# Substitutions in a minibinder against an IclR family regulator

A tyrosine on a β-strand stands out at this site, set among isoleucines and near a loop bearing proline and valine, with charged residues around the rim. The target is an IclR family transcriptional regulator from Lactobacillales, and the binder is a 63-residue design with two helices. All structures and outcomes here are computed predictions, untested by experiment.

Target sequence: MQIEDEIYAISYKILKYQPSPLNEQQLIKVAKPYMQEFSQKTGETINLSILYRDEIYIIHSESGESYMLQSSLTPVTDLYCSSMGKIFLSEMAADELEKYYQKPLFKRTINTIIHYPDFCEEQQKIKQNHIAYDHEEYEYGLTCMATGLYQNGQLIAALGCSGPTTRLGFKSLAQLEENLKKTAETINQLLEV

Starting binder: VPSARERERQRRYIDFILPRIRGAANSSGDDSDDAREYILELLAMLADFLARIAADDRRRRRQ

Folding the sequences together gives this model.
Amino acid sequence: MQIEDEIYAISYKILKYQPSPLNEQQLIKVAKPYMQEFSQKTGETINLSILYRDEIYIIHSESGESYMLQSSLTPVTDLYCSSMGKIFLSEMAADELEKYYQKPLFKRTINTIIHYPDFCEEQQKIKQNHIAYDHEEYEYGLTCMATGLYQNGQLIAALGCSGPTTRLGFKSLAQLEENLKKTAETINQLLEV
Amino acid sequence: VPSARERERQRRYIDFILPRIRGAANSSGDDSDDAREYILELLAMLADFLARIAADDRRRRRQ
Repeated sequence: MQIEDEIYAISYKILKYQPSPLNEQQLIKVAKPYMQEFSQKTGETINLSILYRDEIYIIHSESGESYMLQSSLTPVTDLYCSSMGKIFLSEMAADELEKYYQKPLFKRTINTIIHYPDFCEEQQKIKQNHIAYDHEEYEYGLTCMATGLYQNGQLIAALGCSGPTTRLGFKSLAQLEENLKKTAETINQLLEV
Repeated sequence: VPSARERERQRRYIDFILPRIRGAANSSGDDSDDAREYILELLAMLADFLARIAADDRRRRRQ
């Protein structure tokens, strides 16, 4: 009980924004027009997700016109193997993060990061670049990128784009990353008003 | 090919989305059009989720 209470308290303190139907509704209302603009401009699918009970929950999605892989999953995903999940992991305190990686994590692909020291290296890249990548870590052939959405300095959601590795490479990952960051920047500014 | 873990994840999504639909339906304040739009979006997400499960079940039956 005490350990469980501490885990829940740490999660809610890290995320000042508490998941609720009203807070999520307002977040989606703010984000949706700019997510639509992203998908129309790039042809790629963009997802809005929150952290809930140590998992990523997609609360809104705008589909692009480009072909999607059939392996698209339930809108609930583990943190360690997803780009949006890595955004949330990167903001965890070191002791909480190390505890997370003490759990048995399935190595879904040869690329999946399942050990704390390896994620610490990834965390440094995420903090420097303000972008997280899933380089075929969830599934071979699938590449994802994500960035954070913030309110009052607190990470409240993640914005992610995913697609076939070959198509995203052809479209320029750098250009997609720039578009994703601009979308997030616009949404972040509106969340402060 | 849902494992036991994947079936449990599907149940958690249902437990996540249904209270939100109910909560949105009970929020009939000044923004009733916004609440209605949100309910429709939540229902669409649930419908898409159920459709994906049904499609996956059909694929497995062919194998």

Each variant is built on, and compared with, the working design, meaning the best so far. Substitutions are always in the binder.

## 1. E41→W

In helix 2, E41 lies against target H60 and hydrogen-bonds to it. With tryptophan there, the binder is predicted to bind far more weakly. The indole spreads across target I58, I59, H60 and S61, but the hydrogen bond disappears and the binder repositions. Bulk seems a poor exchange for this polar contact. E41 stays.

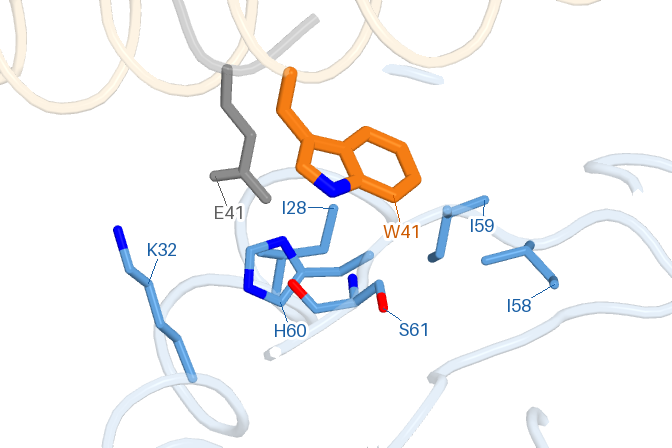
E41→W near target I58, I59, H60 and S61, with the old side chain gray, the new one orange and target residues blue. The close-ups each come from a single predicted structure, whose polar contacts are dashed; only those that persist from model to model count as bonds in the text.

## 2. R20→K

R20, in helix 1, touches target P21 and E24 and forms a salt bridge with the latter. Lysine leaves the modelled grip about as it was. It loses P21 but keeps the salt bridge, which may suffice in this setting. The starting design remains the working design.

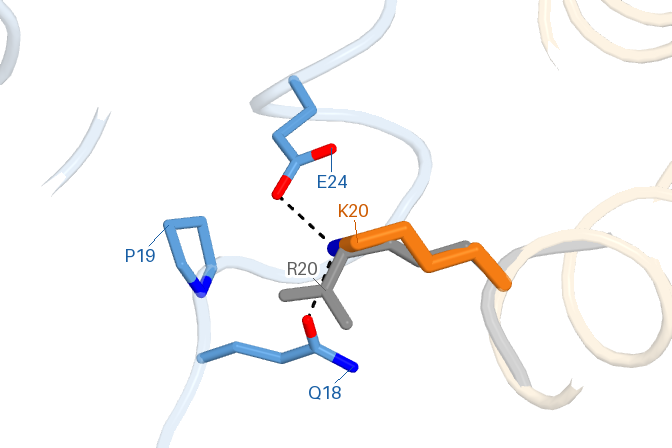
R20→K near target Q18, P19 and E24, with the old binder overlaid on the new pose.

## 3. R12→K + R62→A

R12, in helix 1, pairs with target E55, while R62, at the end of helix 2, has no lasting target contact. With both substitutions in place, the binder is predicted to outbind the working design. K12 keeps the salt bridge and also rests against E55, and A62 stays clear. Binder Y38 gains contact with target E24 and I59. Closer seating may explain the gain, though neither substitution is isolated. Both carry forward.

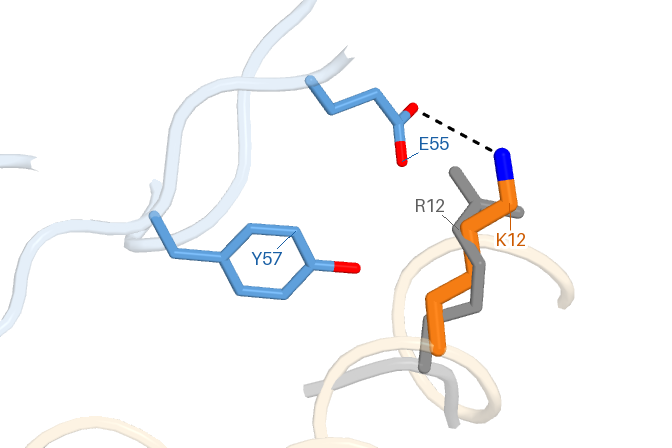
R12→K beside target E55 and Y57.

## 4. E37→S

In the working design, E37 of helix 2 forms a salt bridge with target K32. The serine variant's predicted affinity decreases. S37 makes no stable contact, and binder Y38 loses its recent gains. Binder E41 takes up K32, apparently without making good the loss of the longer, acidic side chain. E37 is retained.

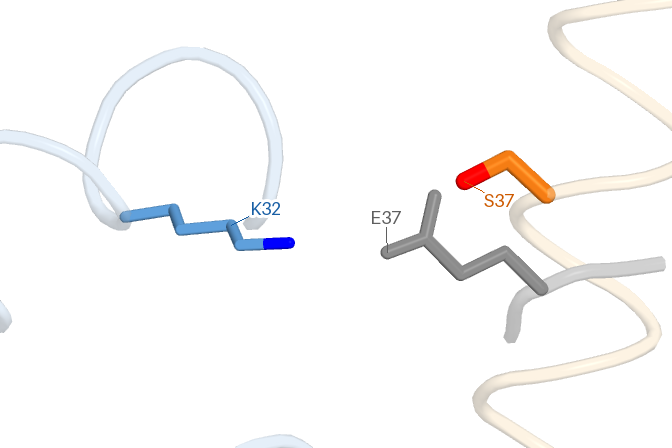
E37→S opposite target K32.

## 5. R9→K + S28→D

R9, in helix 1, touches target V76 and pairs with D78, but also sits near the like charge of target R108. Binder S28 lies in the connecting loop, without steady contact. The predicted binding outlook for this pair is positive. K9 bridges target E55 and D78, keeps V76 and no longer crowds R108, while D28 remains off the interface. Better charge placement is a plausible cause, but D28 could contribute indirectly. This becomes the working design.

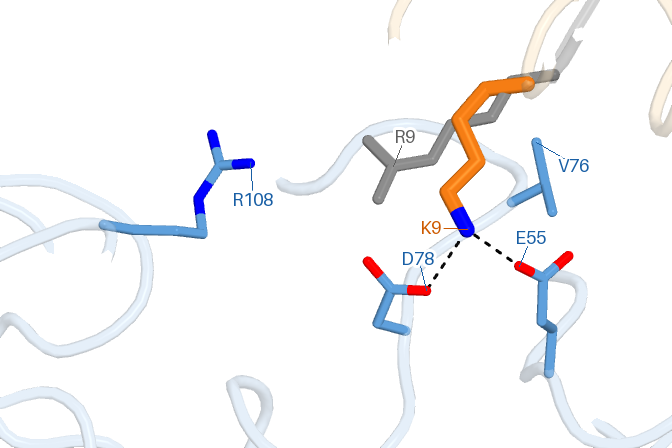
R9→K among target E55, V76, D78 and R108.

## 6. R5→W

R5, early in helix 1, rests against target F106. With tryptophan, the binder may well bind more avidly, according to the prediction. W5 lies against target T74 and hydrogen-bonds to D78, while binder P2 takes over F106 and K9 reaches target T77. An indole offers both a broad face and a hydrogen-bond donor, which probably suits this partly polar patch. W5 is adopted.

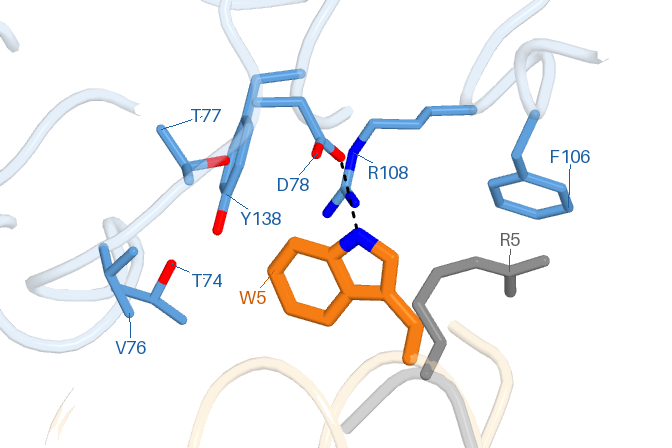
R5→W among target T74, D78, F106 and R108.

## 7. R20→S + F49→Y

R20 contacts target P21 and E24, and F49, in helix 2, covers target T74 and P75. This binder is computed to bind far more weakly than the working design. S20 only grazes its neighbours and forms no salt bridge, while Y49 keeps P75 but loses T74, as does binder W5. Either substitution could be responsible, and neither is kept.

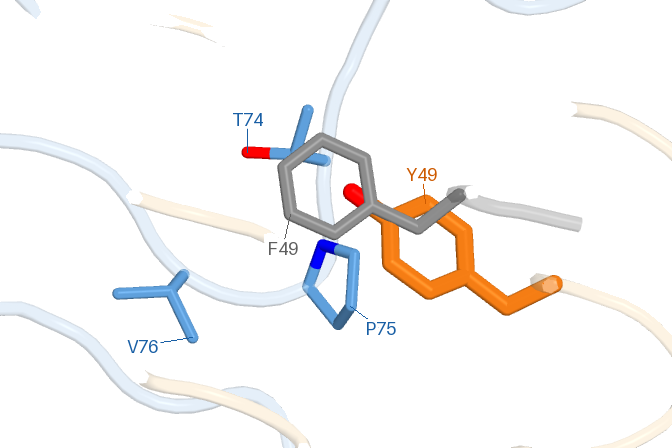
F49→Y beside target T74, P75 and V76.

## 8. W5→Y + P19→E

W5 contacts target T74 and D78, whereas binder P19, in helix 1, has no persistent partner. Altering both loosens the predicted grip. Y5 keeps the hydrogen bond to D78 but loses T74, E19 merely brushes target Y52, and the binder sits differently. The smaller ring or the replaced proline could account for this. The pair is dropped.

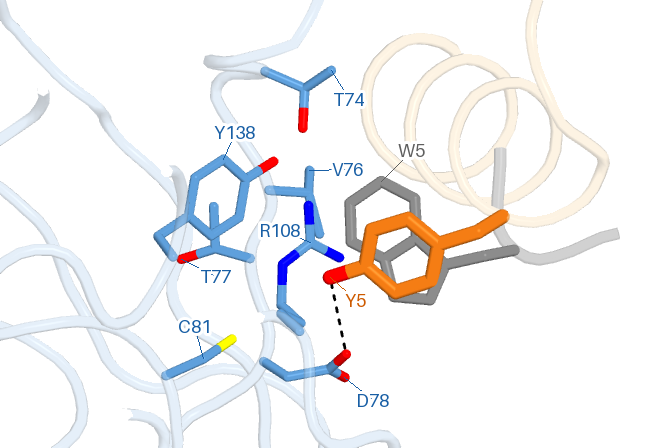
W5→Y near target T74, D78 and Y138.

## 9. Y13→M

Y13, in helix 1, nestles among target Y57, P75 and V76. With methionine in place, the model has the binder underperform the working design. M13 reaches only P75, suggesting that a flexible chain spans the gap between strand and loop less well than a flat ring. Y13 stays.

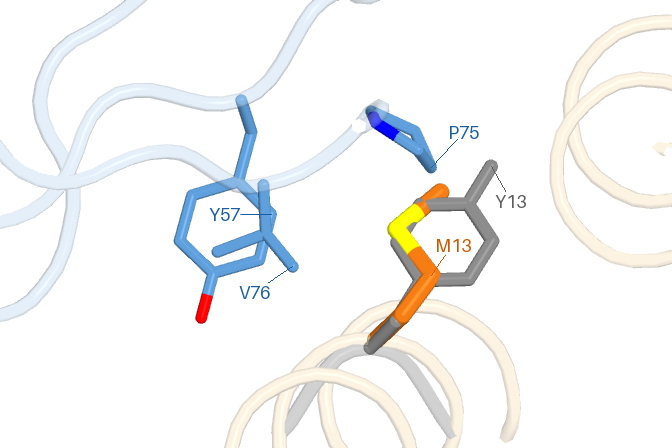
Y13→M among target Y57, P75 and V76.

## 10. R20→K

This substitution returns in the updated binder, where R20 still meets target P21 and E24. Predicted affinity decreases. As in variant 2, lysine keeps the salt bridge and loses P21; here binder R52 also loses target T74. The cost evidently depends on the surrounding design, and the local contacts do not explain why. R20 is retained.

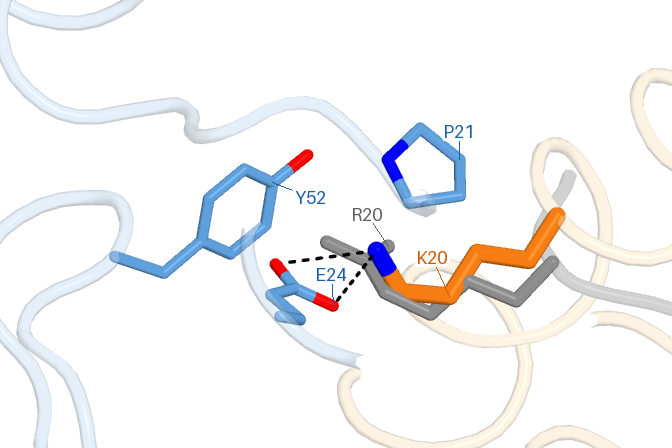
R20→K near target P21, E24 and Y52.

## 11. Y13→M + R20→K

Y13 contacts target Y57, P75 and V76, and R20 contacts target P21 and E24. The computed outlook for the combination is negative. M13 now reaches V76 as well as P75 but still misses Y57, and K20 holds only its salt bridge. Neither substitution appears to rescue the other, and the working design stands.

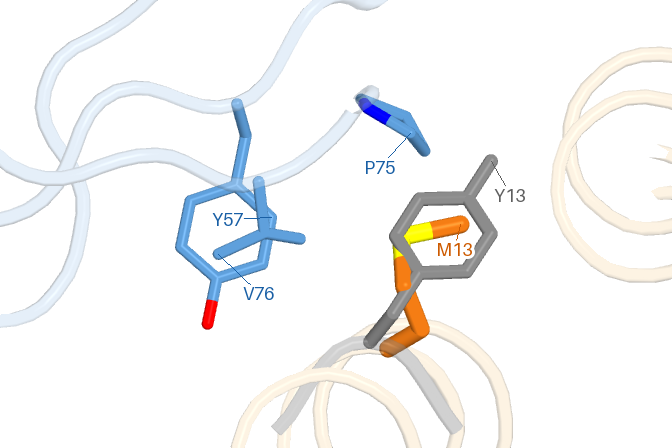
Y13→M beside target Y57, P75 and V76.

## 12. P19→E

Binder P19, which makes no regular target contact, is now replaced alone. The prediction is that this binder may well bind less avidly. E19 finds no partner either, yet the binder moves, and its P2 leaves target F106. Proline may shape helix 1 in a way that positions other residues. It is kept, and its removal could suffice to explain variant 8.

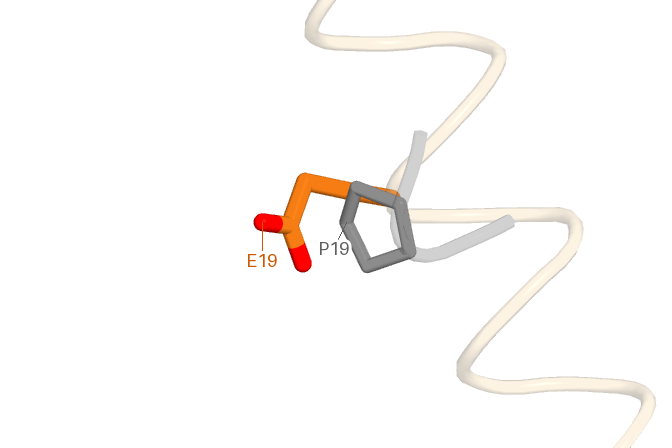
P19→E, with no target residue close enough to draw.

## 13. W5→Y + R20→K

W5 engages target T74 and D78, and R20 engages target P21 and E24. This binder is predicted to bind far more weakly. The polar links to D78 and E24 survive, but the new side chains miss T74 and P21. The drop exceeds that of R20→K alone, suggesting that tryptophan's larger face matters here. Neither substitution is adopted.

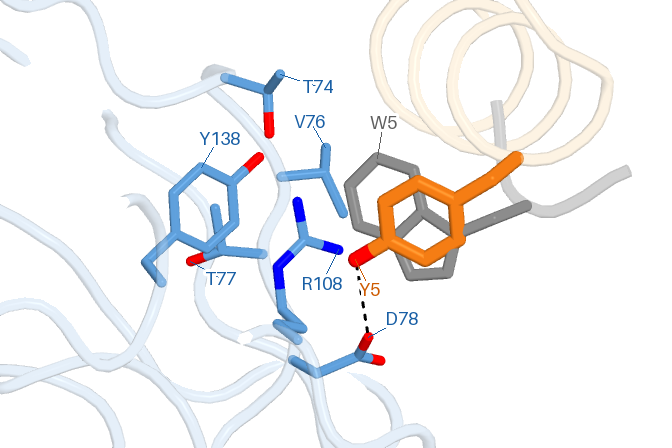
W5→Y near target T74, D78 and R108.

## 14. E37→L + E41→K

E37 now only skims target K32, while E41 hydrogen-bonds to target H60 and the backbone of S61. Replacing both greatly loosens the modelled grip. L37 makes glancing contact with target Q25. K41 touches target I28 and still bonds to H60, but loses S61. Removing acidic groups and adding a positive charge near target K32 is plausibly unfavorable, although the two effects are not separated. Both glutamates stay.

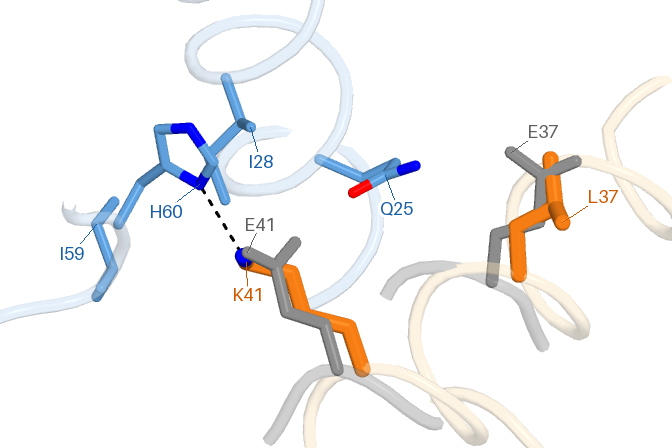
E37→L + E41→K near target Q25, I28, I59 and H60, with the old binder overlaid on the new pose.

## 15. F49→Y

F49 lies over target T74 and P75. With tyrosine in place, the binder is predicted to underperform the working design. Y49 keeps both contacts, but binder W5 and R52 lose T74, so the added hydroxyl may disturb its neighbours. The milder drop than in variant 7 suggests that R20→S added to that loss. F49 stays.

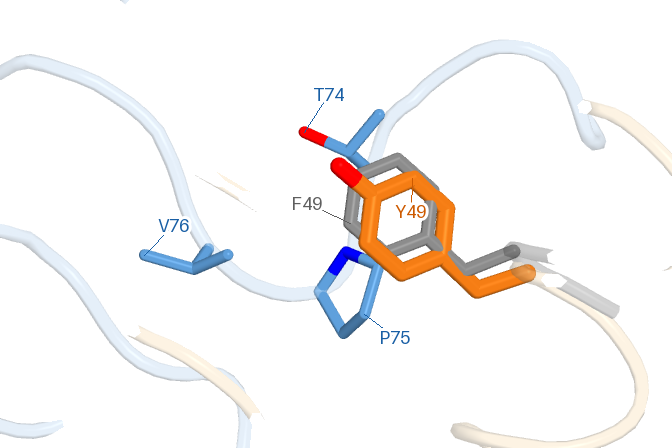
F49→Y over target T74, P75 and V76.

## What the target asks of a binder

The best design is variant 6, carrying R5→W + R9→K + R12→K + S28→D + R62→A. It is predicted to bind far better than the starting design, with a confidently modelled interface.

Final binder: VPSAWEREKQRKYIDFILPRIRGAANSDGDDSDDAREYILELLAMLADFLARIAADDRRRRAQ

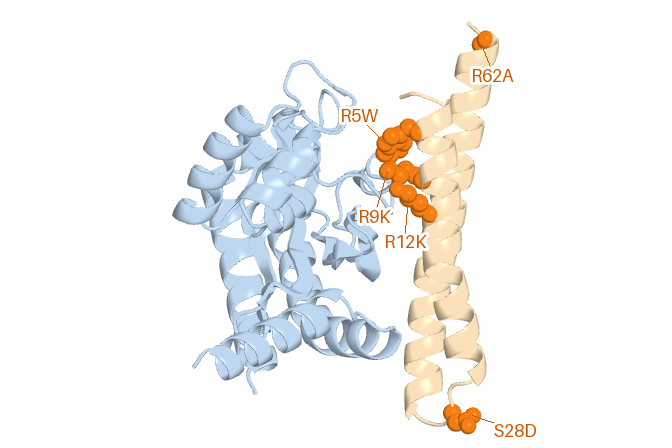
The final complex, with the target pale blue, the binder pale orange and side chains that differ from the start shown as orange spheres.

At the centre, the predictions favor aromatic and nonpolar side chains: binder Y13 between target Y57 and the P75–V76 loop, F49 over target T74 and P75, and W5 against target T74 with a hydrogen bond to D78. Binder F16 and M45, never varied, cover nearby hydrophobic strand residues.

At the rim, they favor matched charges and hydrogen bonds: binder K9 and K12 facing the acidic E55–D78 patch, R20 reaching target P21 and E24, E37 near target K32, and E41 bonding to target H60 and S61. The lysines each arrive with another substitution, so their individual value is less certain.

The predictions argue against shrinking the ring at binder position 5, losing it at 13, shortening 20, adding a hydroxyl at 49, or giving up the glutamates at 37 and 41. They also favor keeping binder P19, which appears to matter without touching the target.